# A minibinder against a response regulator receiver domain

The target is a response regulator receiver domain-containing protein from Parapedobacter luteus, possibly just one domain of it.

Target sequence: MNMSTKKTVVVLEDDVAIGELLEYLLTEENIEVKLFDRAVPFEREMEQLHADLYLLDIMLPDGDGYEICCKLRKREKTSHTPILLISAHFENIQNGCNAEGFIKKPFHIDELMNHVKRQLQ

Starting minibinder, 72 residues: QQNNKAAAEYILARIKAYHPILLRLFARLAGASPDEITVESFDKKTKIATIKAKDQTLKLKLDANGKFRVAQ

The two are predicted to dock like this:
């Protein structure tokens, strides 16, 4: 019936060019993207958002993507949704909130897209 | 060698015609200028071009209509 049941990826990334690149790449794979460049607006909407995957930059001007990951894990509606964290400081990351993976910045496009596709199926 | 260079320049020009915004963003991700984008390879059997800027690569497939599309 619905031949275009798209997966939805929510992206929280403050670098406008990186966010636009991710949206471009994911849309080419027939994935719906909801892009946020700030943590506070994202957190205001997160209860009403649908996502099949979250891509969260850890370092945000107005927040911490790791803390957001923990908040998503505490909420029943989002606690089982896959989360990939993006970080420039890969070697110091603790996975206390059970993110499904970590992506180092600067990331390789093939690596990131493989992580996304693995989490979406 | 000269034929490969001309083919690479042709492929890159075709990709730029269809995806100018993508190439700017790709170069930005790589920390490069758009002038530094090259075609690393083109596989005639799979129709997949690999473009490169510094340590970043992106694959595009040539479709039946002669347009390059992002590929995985």

The site is mostly helical. Target I18, L21, Y24, L25 and I109, with F107 from a loop, form a largely nonpolar patch, bordered by target E20, E28, E29, H108, D110 and K117. The binder meets it with helix 2, strands 3 and 4, and nearby loops.

All structures and changes in binding described here come from computation, not experiment. Residues belong to the binder unless marked as the target's.

## Helix 2 and its neighbours

The first design makes L25->A in helix 2, where the leucine rests against target A17, E20 and L21. It scores below the start and is set aside. The binder can no longer be placed reliably, perhaps because alanine is too short to fill the space.

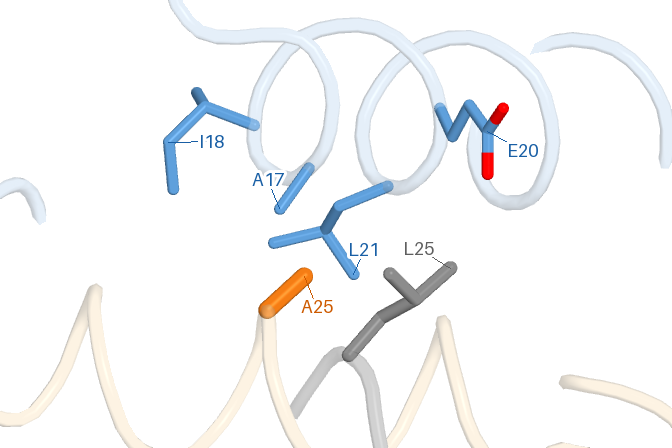
L25->A near target A17, I18, E20 and L21, with the old side chain gray, the new one orange and target residues blue. Each close-up shows one of several predicted models, with close polar atoms joined by dashes; only those that persist from model to model count as bonds in the text.

L29->Y changes a helix 2 leucine touching target L21, F107 and I109. The modelled interface improves greatly, and this becomes the best design so far. Tyrosine keeps those partners, reaches target I18 and hydrogen-bonds to the backbone of target F107, while packing elsewhere rearranges. Its ring probably fills the patch more fully, with the hydroxyl anchoring it.

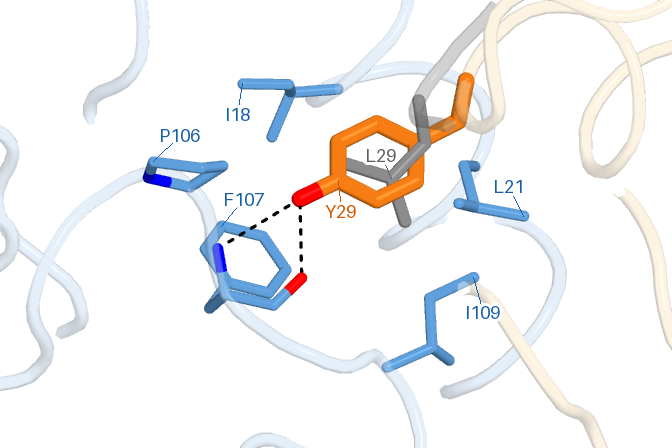
L29->Y among target I18, L21, P106, F107 and I109.

L25->Y/D55->L replaces the leucine now against target E20, L21 and Y24, and a loop aspartate whose backbone bonds to target H108. The pair is predicted to bind worse and is dropped. The binder shifts, Y25 takes up much the same contacts described for Y29, and L55 has no steady partner. A second tyrosine may compete for the same spot.

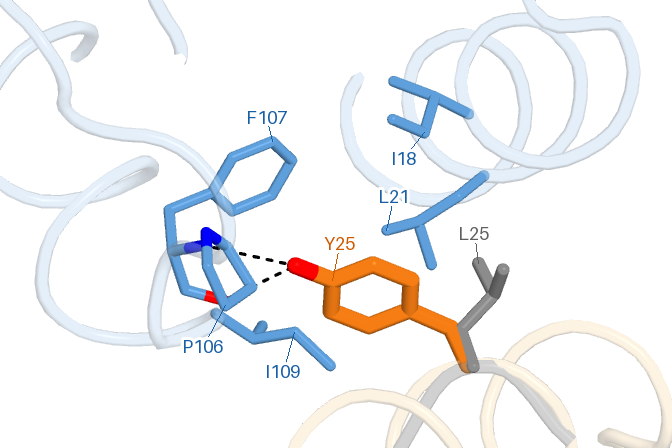
L25->Y near target L21, F107 and I109, with the old binder laid onto the new pose.

In L22->F/Q72->Y, the helix 2 leucine starts on target Y24 and L25, and the terminal glutamine on target K117. The predicted effect is strongly negative. F22 keeps both partners and Y72 adds target E29 and M113, but binder L25 loses target L21, among other losses. Either ring could be disturbing the fit.

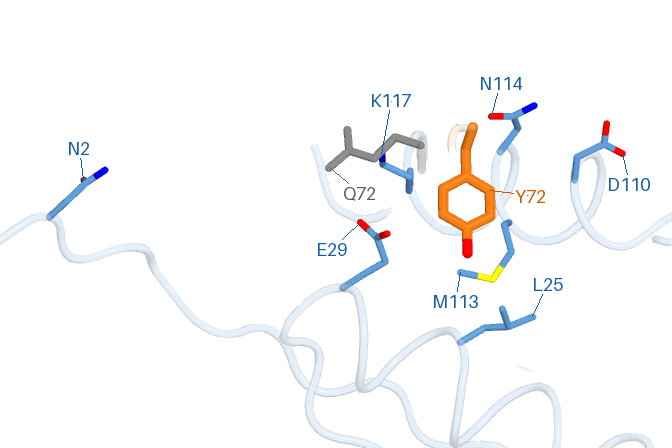
Q72->Y beside target E29, M113 and K117.

F26->Y/Q56->I alters a helix 2 ring lying on target I109 and a strand 3 glutamine bonded to the backbone of target F107 and I109. This design scores far below the best so far. Y26 still meets target I109, while I56 leans on target P106. Isoleucine's side chain cannot form hydrogen bonds, a plausible cost, though the new hydroxyl on Y26 may contribute.

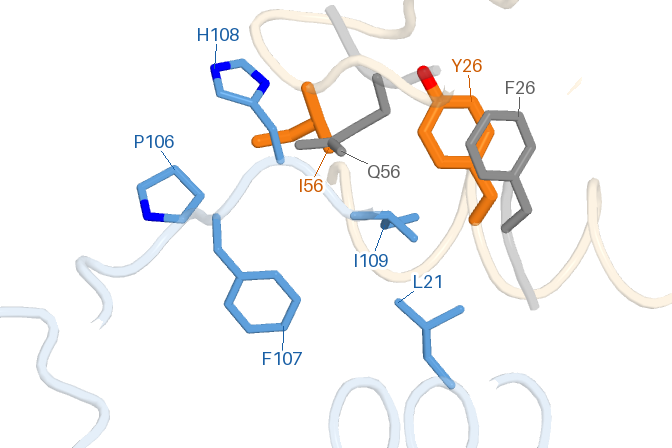
Q56->I and F26->Y near target P106, F107, H108 and I109.

## Strand 3 and the charged rim

R28->G/L58->I changes a helix 2 arginine that touches target A17 and forms a salt bridge with target E20, plus a strand 3 leucine on target L25. The modelled interface deteriorates. I58 adds target I109, but G28 holds no contact. Glycine also tends to loosen helices, which may compound the loss.

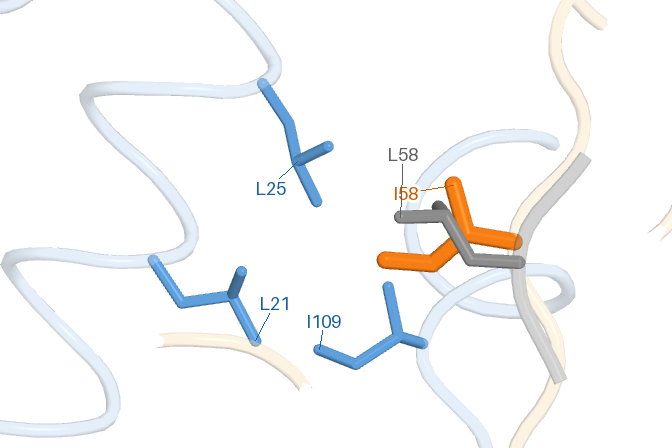
L58->I beside target L21, L25 and I109.

Next comes N4->S/T57->R. N4, in helix 1, has no steady partner, whereas T57, in strand 3, hydrogen-bonds to target D110. The design is predicted to bind better, and both mutations are carried forward. R57 only grazes target I109 and D110, and the backbone of Q72 gains a bond to target K117. A positive charge near the aspartate may help, but neither mutation is tested alone.

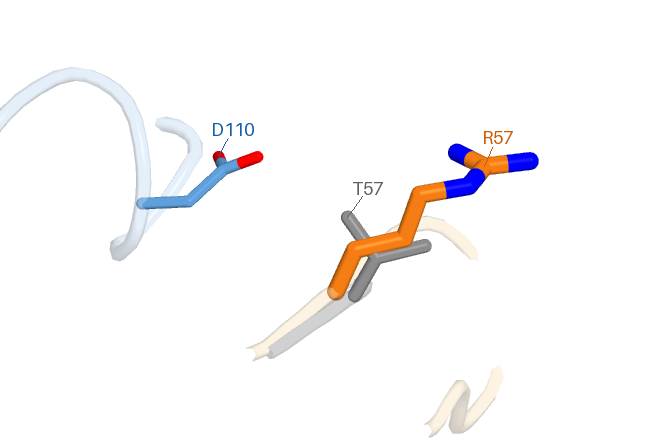
T57->R next to target D110.

I21->V/R28->D acts on helix 2, where I21 lies on target Y24 and R28 meets target A17 and E20. It is predicted to impair binding. V21 retains its partner, while D28 loses both. As with glycine, losing the arginine's reach and charge is a likely cause, though the smaller valine could matter too.

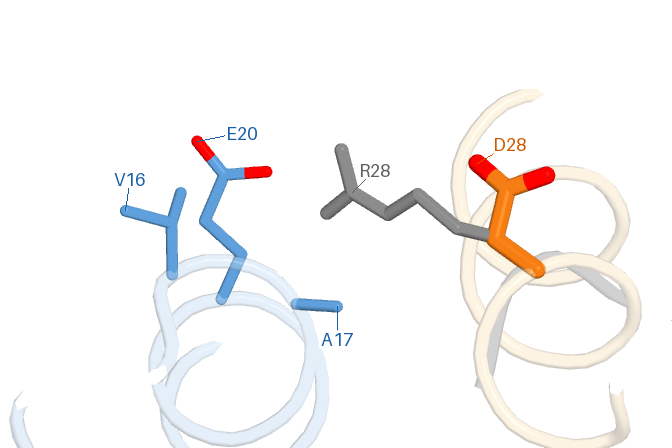
R28->D near target V16, A17 and E20.

## Helix 1 and the approach to target Y24

K5->E/A53->V changes residues in helix 1 and strand 2 that make no lasting target contact. The predicted effect is positive, so both join the best design so far. Neither new residue engages the target, although D55 gains a hydrogen bond to target H108. Any benefit seems indirect, and the contacts do not reveal its source.

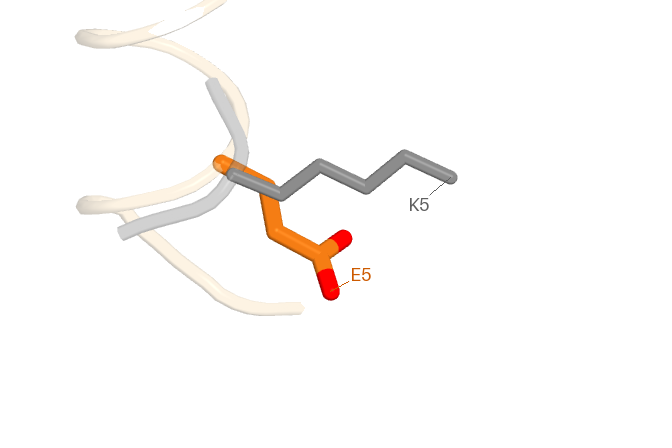
K5->E, with no target residue close enough to draw.

R14->Q replaces another helix 1 residue off the interface. The design scores about level with the best so far and is not kept. Glutamine finds no partner either, suggesting that this charge matters little.

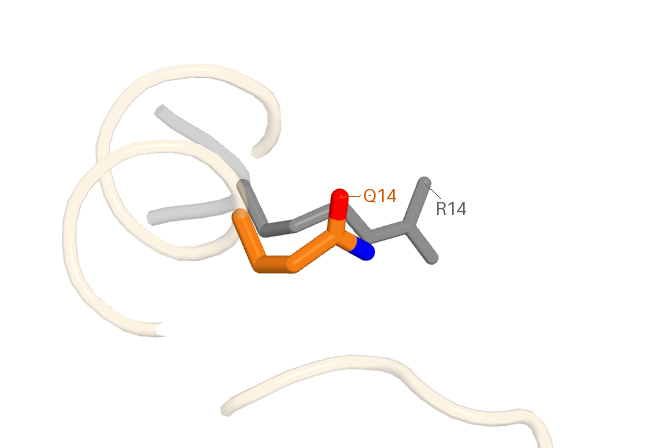
R14->Q, with no target residue in drawing range.

H19->D changes the loop histidine that hydrogen-bonds to target Y24. The modelled interface deteriorates sharply. Aspartate still bonds to that tyrosine and lies against it, but sits close to target E28, and L22 loses target L25. Repulsion between the two carboxylates probably outweighs the preserved bond.

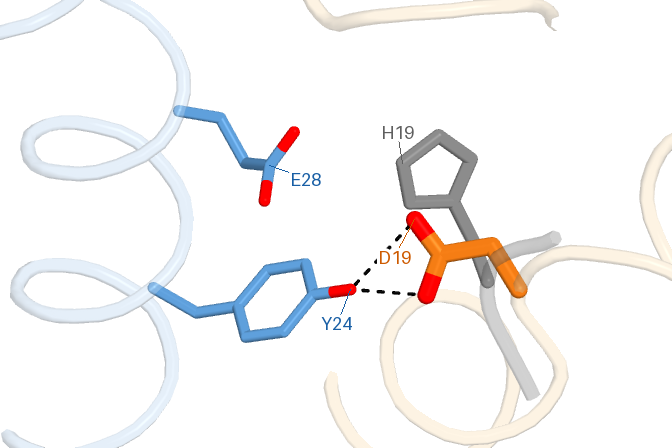
H19->D beside target Y24 and E28.

A7->L/K44->E involves a helix 1 alanine and a loop lysine, neither in steady contact with the target. Predicted binding is essentially unchanged, and the pair is left behind. The replacements also stay off the interface, which likely explains the indifference.

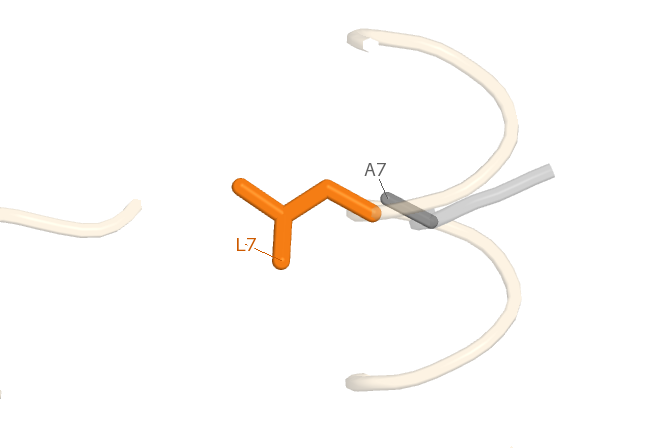
A7->L, with no target residue near enough to show.

In Y18->F/F26->S, the helix 1 tyrosine brushes target Y24, and F26 by now only skims target L21 and I109. The design is predicted to bind far worse, and no dependable arrangement of the complex emerges. Such light contacts do not explain this. F26 may support the binder's own fold, but the lost Y18 hydroxyl cannot be excluded.

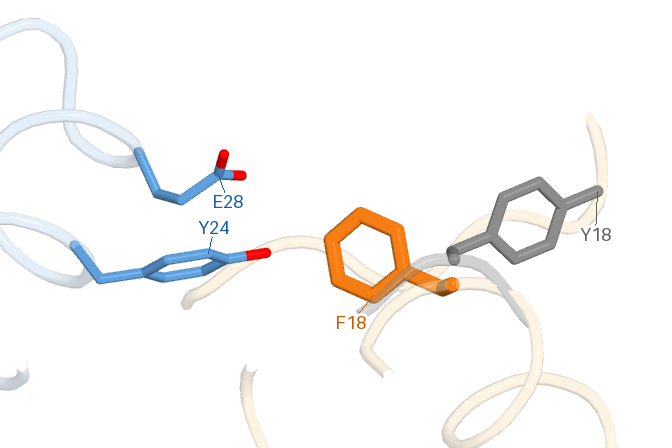
Y18->F near target Y24 and E28, with the variant laid onto the earlier design's pose.

## The nonpolar centre and its flanking loops

Y29->H/V70->I alters the tyrosine set among target I18, L21, F107 and I109, and a strand 4 valine on target L25, E28 and E29. It scores far below the best design so far. H29 preserves the bond to the backbone of target F107 but misses target I18, while I70 adds target Y24. Leucine at 29 also missed target I18, so tyrosine's reach probably matters, although I70 may share the blame.

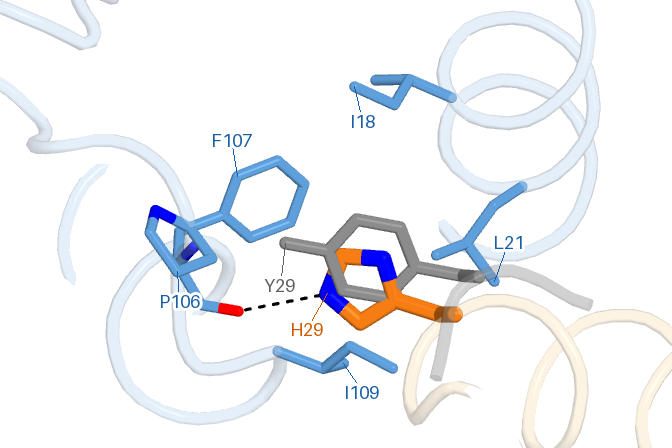
Y29->H among target I18, L21, F107 and I109.

L22->I/D55->P replaces the leucine on target Y24 and L25 and the aspartate bonded to target H108. The predicted effect is heavily negative, and the binder's placement becomes uncertain. Isoleucine's branching near the backbone may fit poorly, or proline may distort the loop.

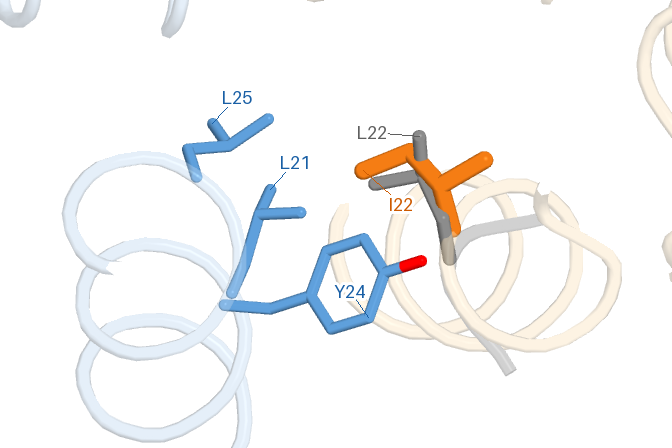
L22->I near target L21, Y24 and L25.

D55->S/A71->I changes that same aspartate and a loop alanine that just reaches target E29. The modelled interface deteriorates. S55 and I71 make backbone hydrogen bonds to target H108 and K117 respectively, but Q56 slips off target H108 and V70 off target E29. The new bonds apparently do not repay the lost contacts.

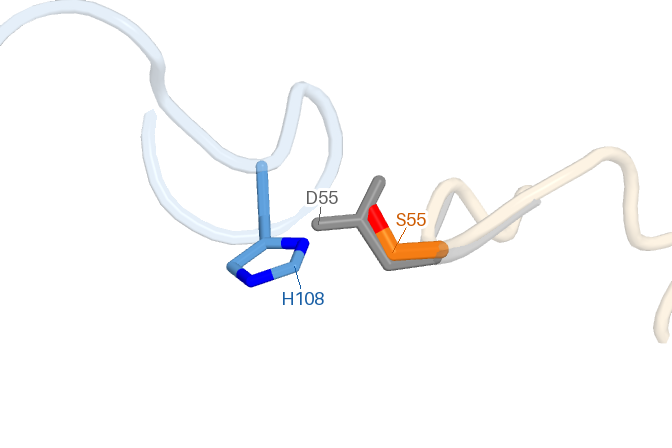
D55->S next to target H108.

With F26->I/A71->M, both original contacts are light: F26 with target L21 and I109, and A71 with target E29. This design is predicted to bind worse. The replacements touch the same residues just as faintly, while V70 loses target L25 and E29. One or both may unsettle strand 4.

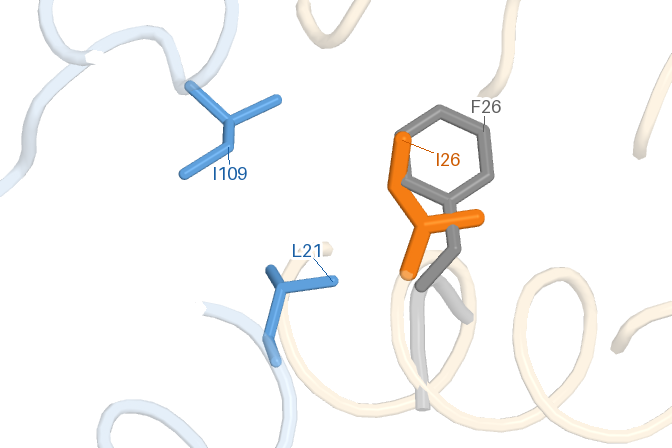
F26->I beside target L21 and I109.

L25->A/R28->N shortens the leucine spanning target E20, L21 and Y24 and the arginine on target A17. The pair is predicted to impair binding severely. A25 reaches only target L21, although N28 keeps target A17 and R24 gains a salt bridge to target E20. Since L25->A alone was unfavourable in the starting design, lost leucine packing probably explains part of this.

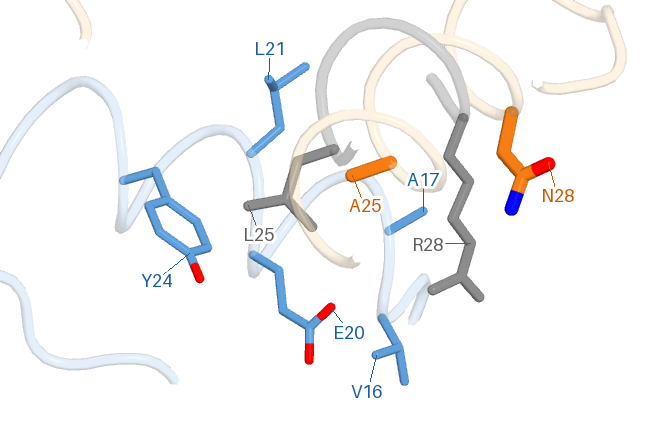
L25->A/R28->N near target A17, E20, L21 and Y24.

L22->V trims the leucine lying against target Y24 and L25. The design scores far below the best so far, with no trustworthy placement on the target. Designs carrying phenylalanine or isoleucine here also fared badly, albeit with second mutations, which suggests that leucine's shape matters beyond its nonpolar character.

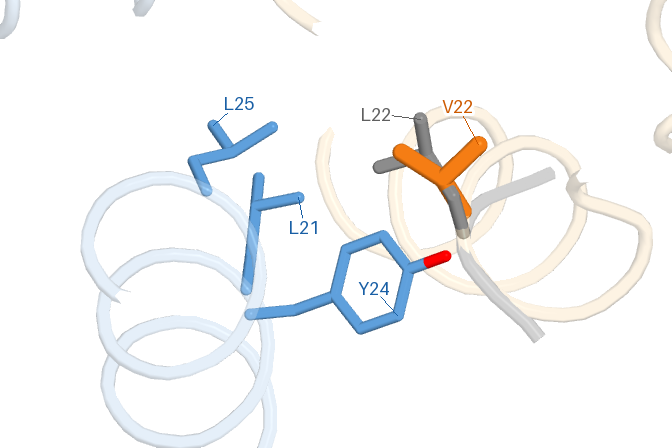
L22->V beside target L21, Y24 and L25.

## The whole interface

The best design overall carries N4->S/K5->E/L29->Y/A53->V/T57->R. It is predicted to bind far better than the start, and its interface is modelled with confidence.

Final sequence: QQNSEAAAEYILARIKAYHPILLRLFARYAGASPDEITVESFDKKTKIATIKVKDQRLKLKLDANGKFRVAQ

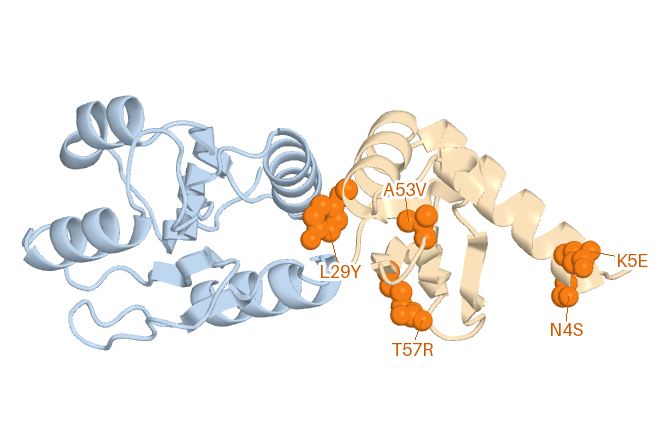
The final complex, with the target pale blue, the binder pale orange and side chains that differ from the start as orange spheres.

The predictions favor a helix 2 that closely matches the nonpolar patch: leucine at 22 against target Y24 and L25, leucine at 25 across target E20, L21 and Y24, and tyrosine at 29, which both reaches target I18 and bonds to the backbone of target F107. I21, L58 and V70 extend this packing.

At the rim, they favor histidine over aspartate at 19, near target Y24 and E28. Paired mutations give more tentative support to F26, to arginines at 28 and 57 near the target's acidic residues, and to D55 and Q56 as hydrogen-bonding partners for target F107 through I109. The changes to avoid are shrinking or reshaping the central leucines, placing negative charge beside the target's glutamates, and trading those polar partners for nonpolar side chains.